Tuning a minibinder against a Brevibacillus middle component

The binder covered a surface made of two neighbouring features: an extended stretch near the target's N terminus, with its backbone open for pairing, and the largely hydrophobic face of a helix. The target was ABC-three component system middle component 6 from Brevibacillus, or possibly one domain of it, and the binder was a 94-residue miniprotein.

Target sequence: MKLTPNKHFNVQKSLLVKTTFLINILVSEPYVKFDELYRRYIAKDSGNDFKSFILALDLLFVLGKIRYFKDNDTIGLIINETK

Starting binder: SNETVTVEVEDGIIRVFVDGQELEVDLPPDAKEVYVLVRDKNGNMLKLRIPVPKENGTITLDVELDPDDDTIIVVLVYEYDDGFSMVIQEFPLQ

All structures were computed, and the effect of each change was inferred from a model rather than measured.

In the starting design, the binder's seventh strand ran alongside the target's N-terminal stretch, with binder F84, M86 and I88 making backbone hydrogen bonds to target V11, F9 and K7. Other binder strands and a loop lay over the helix around target D58, F61 and V62. Each variant was built on the baseline, the best design up to that point, and compared with it.

The substitution M86L, in the seventh strand, made the design far less likely to bind, by the model. The methionine had rested against target F9, V11 and L55, and with leucine there was no reliable placement of the binder. Leucine is just as hydrophobic but shorter and branched, so the loss suggested that shape mattered here.

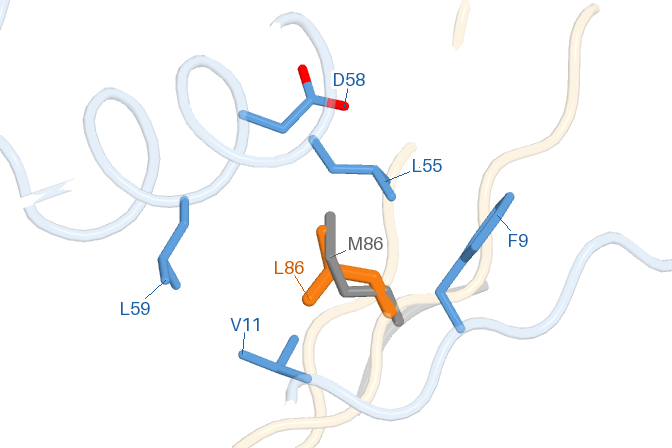
M86L near target F9, V11 and L55, with the old side chain in gray, the new one in orange and target residues in blue. In every panel, a dashed line is a polar contact in that particular model; the text counts only contacts that most of the models share.

Next door, S85E was predicted to bind more weakly. The serine had sat against target N10, whereas the glutamate variant had no dependable bound structure. A longer, charged side chain may have been hard to accommodate beside the paired strands.

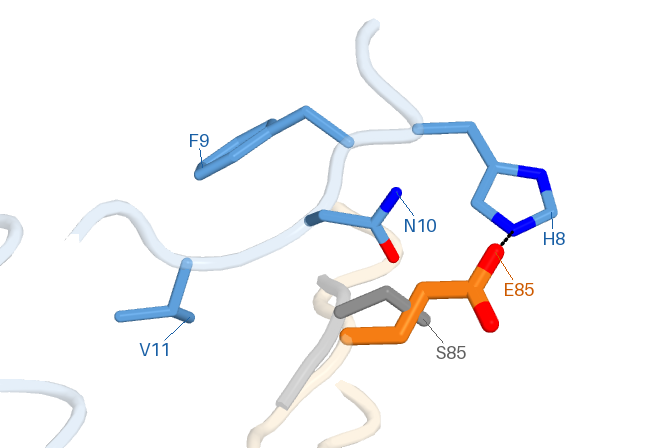
S85E beside target H8, F9, N10 and V11.

With Y35I, in the fourth strand, predicted binding weakened sharply. The tyrosine had leaned on V62 of the target helix, and the model could not dock the isoleucine variant with any certainty. Isoleucine suits a strand, but it probably lacked the reach and broad face of the ring.

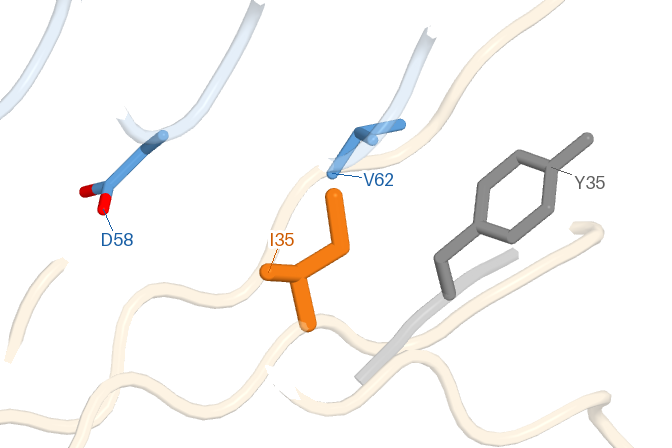
Y35I laid onto the earlier design's pose, with target D58 and V62.

M86W was also much less likely to bind, by the model. The methionine's contacts with target F9, V11 and L55 gave way to an uncertain pose. With both leucine and the bulky, rigid tryptophan faring badly, the site appeared to prefer a slender, flexible chain.

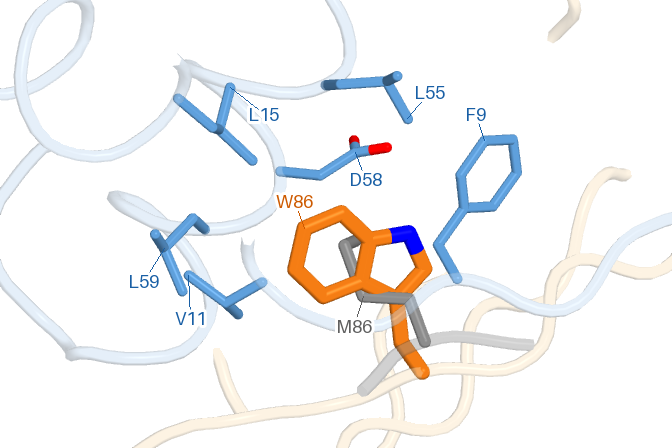
M86W among target F9, V11, L55 and L59.

In the loop over the helix, L48F brought a large drop in predicted binding. The leucine had nestled against target F61, and the variant found no convincing position on the target. Two aromatic rings can pack well together, but this spot may have had too little room for a second one.

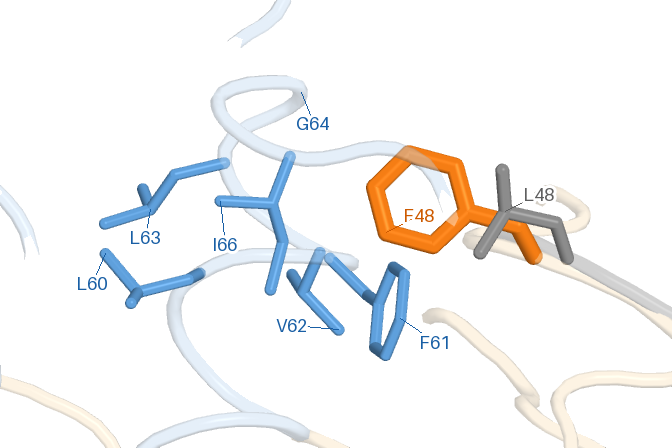
L48F laid onto the earlier design's pose, near target F61, V62 and I66.

N44R, in the same loop, was predicted to bind far more tightly. The asparagine had touched target Y68 and hydrogen-bonded to it. Arginine gave up that bond but still lay against the ring, reached target F34, and formed salt bridges with target D35 and D73. Its long stem and positive tip seemed well matched to a patch of aromatics flanked by acids. This variant became the baseline.

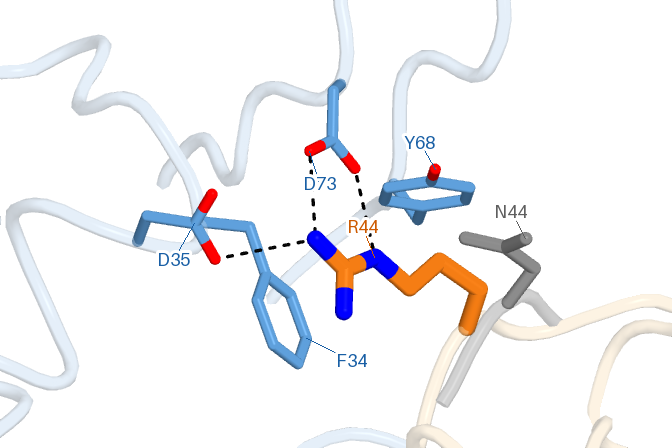
N44R with target F34, D35, Y68 and D73.

V75E, in the sixth strand, lowered the modelled likelihood of binding. The valine had only grazed target D58, and glutamate put a second negative charge close to it. Binder R39 also stopped packing against D58. Repulsion was the likely cause, and a new hydrogen bond from binder S85 to target H8 did not make up the difference.

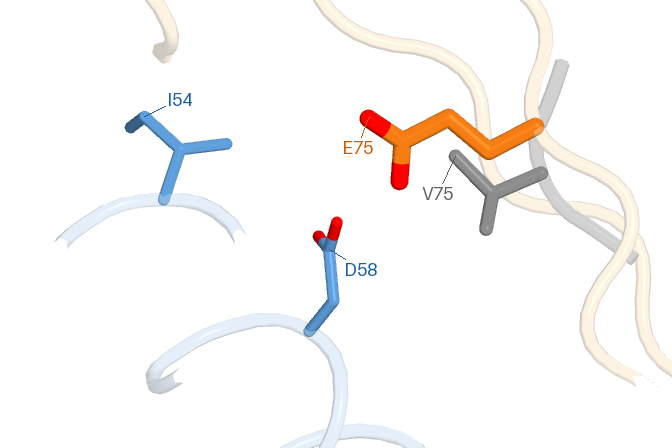
V75E near target I54 and D58.

S85T left predicted binding essentially unchanged. Where serine had simply touched target N10, threonine hydrogen-bonded to it. The similar small, polar side chain was tolerated in this setting, but the new bond brought no evident gain, and serine stayed.

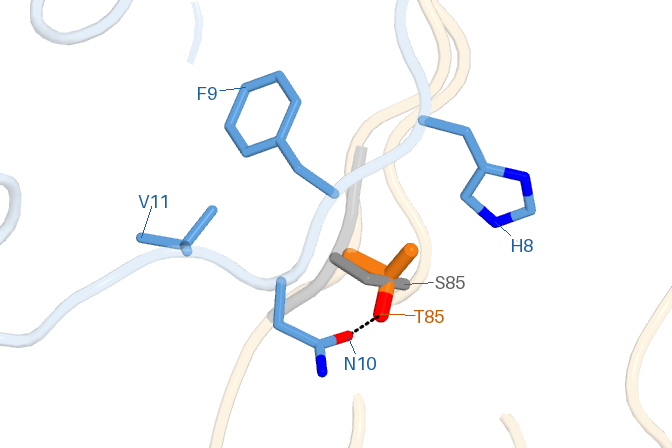
S85T beside target H8, F9, N10 and V11.

By the model, F84S was far less likely to bind. The phenylalanine had paired with the backbone of target V11 while its ring contacted V11, L59 and L63. Serine made no lasting contact, and the binder shifted. Its M86 now paired with target V11 and its I88 with F9, a slip of two residues, while its R39 came near the like charge of target K51. The ring had apparently helped hold the strand in register.

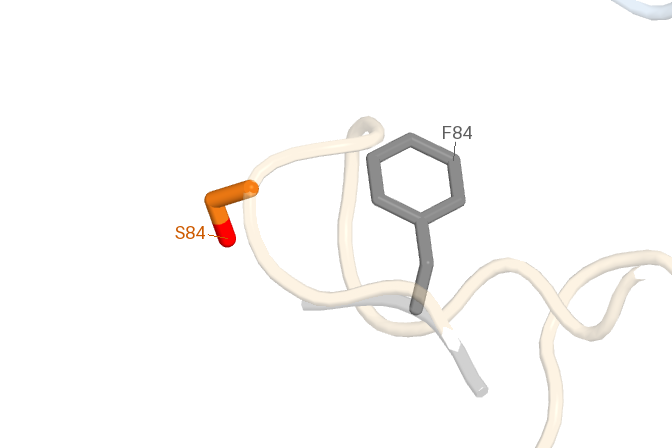
F84S, with the old binder laid onto the new pose and no target residue near enough to draw.

One variant combined E24L, M45F and R49P, and it was predicted to bind more tightly. In the third strand, L24 traded the glutamate's salt bridge with target K2 for simple packing against it. In the loop, F45 kept the methionine's contacts with target F61 and Y68 and extended them to L57 and D58. P49 stayed against target F61 and V62, without the arginine's hydrogen bond to the V62 backbone. The ring may have covered the helix better and the proline may have stiffened the loop, but no substitution was tested alone, so none could be credited. All three entered the baseline.

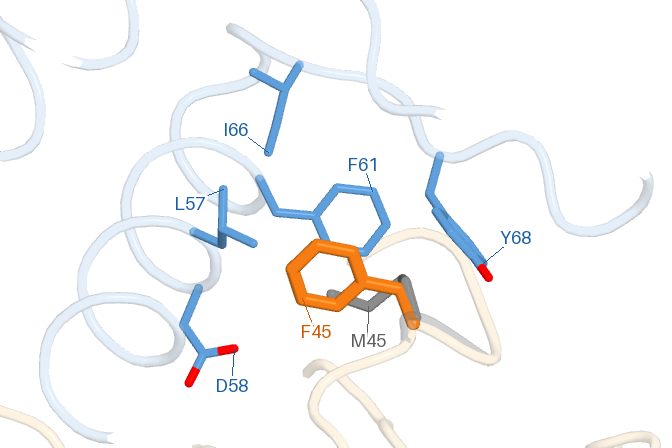
M45F with target L57, D58, F61 and Y68.

R44N, F84M and V87Y together were predicted to bind much more weakly, and the model settled on no trustworthy complex. The variant removed the arginine that had bridged target D35 and D73, replaced the ring that had met target V11, L59 and L63, and put a bulky tyrosine where valine had touched target P5 and H8. Earlier results made the first two plausible culprits, though their shares could not be separated.

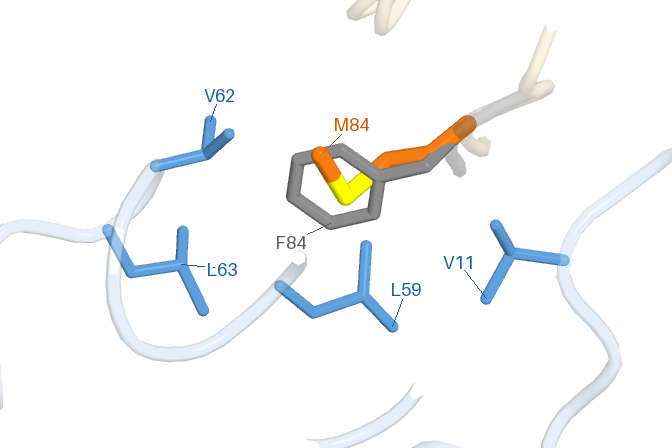
F84M near target V11, L59, V62 and L63.

M86L, tried on the updated baseline, again caused a steep fall in predicted binding. This time there was a pose to inspect. Leucine kept the backbone pairing and side-chain contact with target F9 but lost the methionine's contacts with V11 and L59. Nearby, binder S85 switched from packing on target N10 to hydrogen-bonding with it. The result supported the idea that methionine reached across to the helix in a way leucine could not.

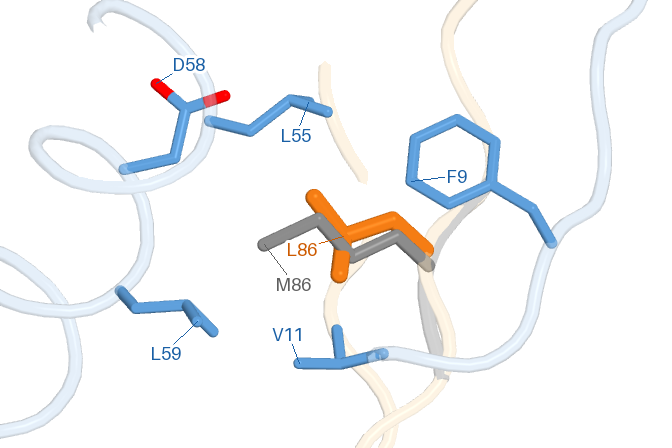
M86L with target F9, V11 and L59.

S85T was also revisited, and now it made the design less likely to bind, by the model. Threonine touched target F9 instead of N10. Farther off, binder E22 lost its backbone bond to target L3, and binder L23 and L24 came away from target P5 and K2. The contacts did not show why the same methyl group had been harmless before, but its effect evidently depended on the rest of the binder.

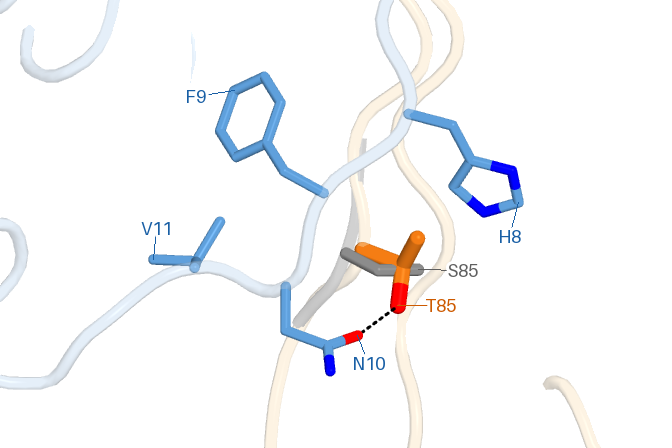
S85T next to target F9 and N10.

Farther along the seventh strand, E90H weakened predicted binding. The glutamate had only brushed target L3 and N6, and histidine brushed just L3. Elsewhere, binder D66 lost its salt bridge with target K70, and binder L24 and R39 no longer packed against target K2 and D58. So slight a local change offered no clear explanation.

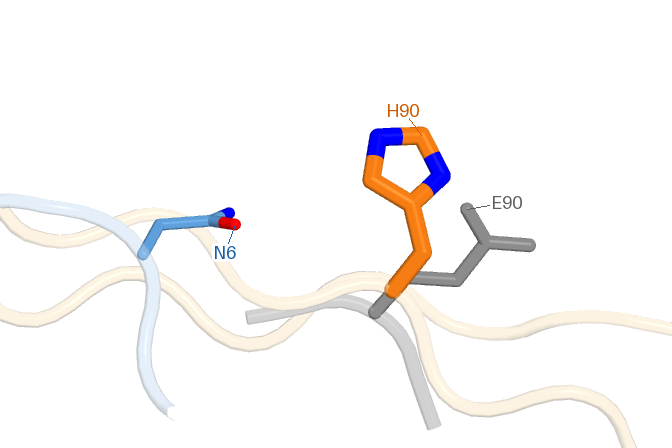
E90H near target N6.

The model made R44H far less likely to bind. Histidine still lay against target F34 and Y68, but it offered a hydrogen bond to D73 in place of the salt bridges with D35 and D73. Some distant contacts also went, including that of binder D66 with target K70. Shorter and mostly uncharged, histidine shared asparagine's limitations, which pointed to charge and reach as arginine's advantages.

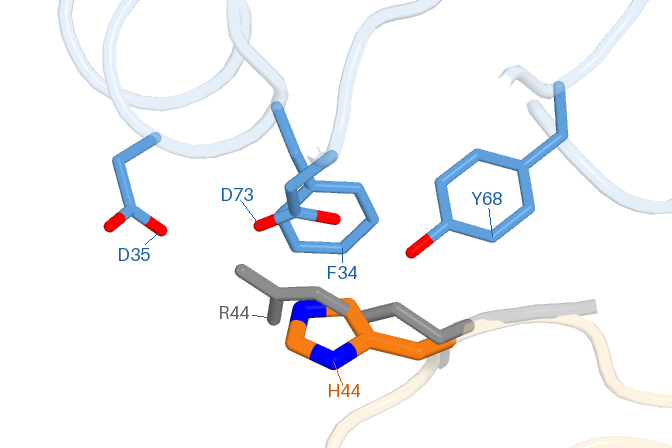
R44H with target F34, D35, Y68 and D73.

K47T, in the loop over the helix, was predicted to bind more tightly. Lysine and threonine alike made only glancing contact with target F61, and the visible gain lay elsewhere, as binder V75 settled against target D58. An indirect effect on the loop's shape was possible, but the contacts left the reason open. The substitution was kept.

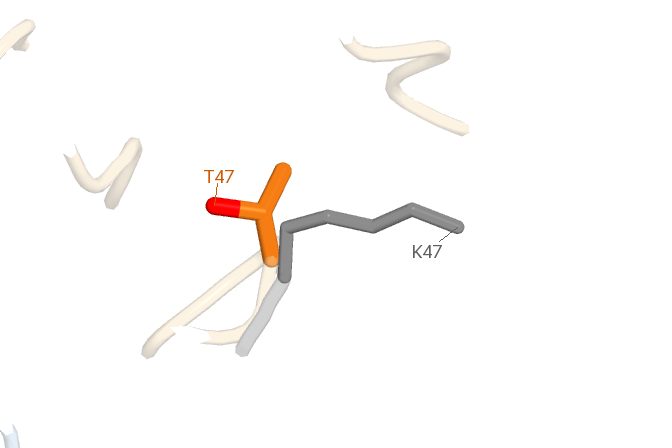
K47T, with no target residue close enough to draw.

That variant was the best overall. Carrying E24L, N44R, M45F, K47T and R49P, it had a confidently modelled interface and was predicted to bind far more tightly than the starting design.

Final binder: SNETVTVEVEDGIIRVFVDGQELLVDLPPDAKEVYVLVRDKNGRFLTLPIPVPKENGTITLDVELDPDDDTIIVVLVYEYDDGFSMVIQEFPLQ

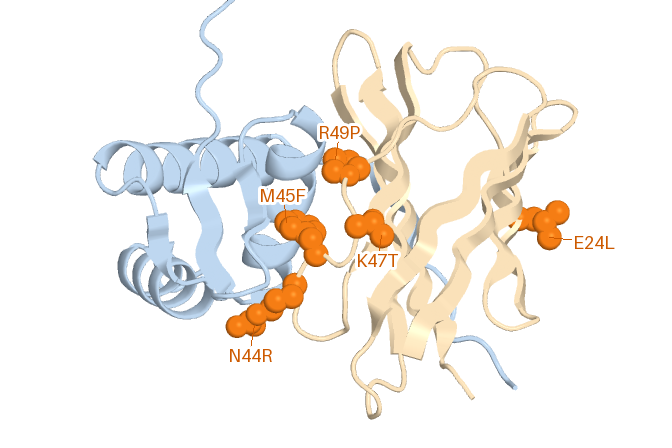
The final complex, with the target in pale blue, the binder in pale orange and the side chains changed from the start as orange spheres.

For this target, the predictions favored a binder strand paired with target K7, F9 and V11, with hydrophobic side chains reaching toward the helix. That meant a large ring at binder position 84, against target V11, L16, L59 and L63, and a flexible methionine at 86, against F9, V11 and L55. Between them, a small serine at 85 was the safest choice tried.

Over the helix, the predictions favored tyrosine at binder position 35 and leucine at 48, facing target V62 and F61. Phenylalanine at 45 and proline at 49 fitted there too, though their support came only from a combined variant. Target D58 was paired with binder R39, and the clearest gain came from a long, positive arginine at binder position 44, lying on target F34 and Y68 and bridging D35 and D73. The model disfavored an acid beside target D58, short neutral residues at binder position 44, a small polar residue at 84, and even hydrophobic swaps that changed the shape at 35, 48 or 86.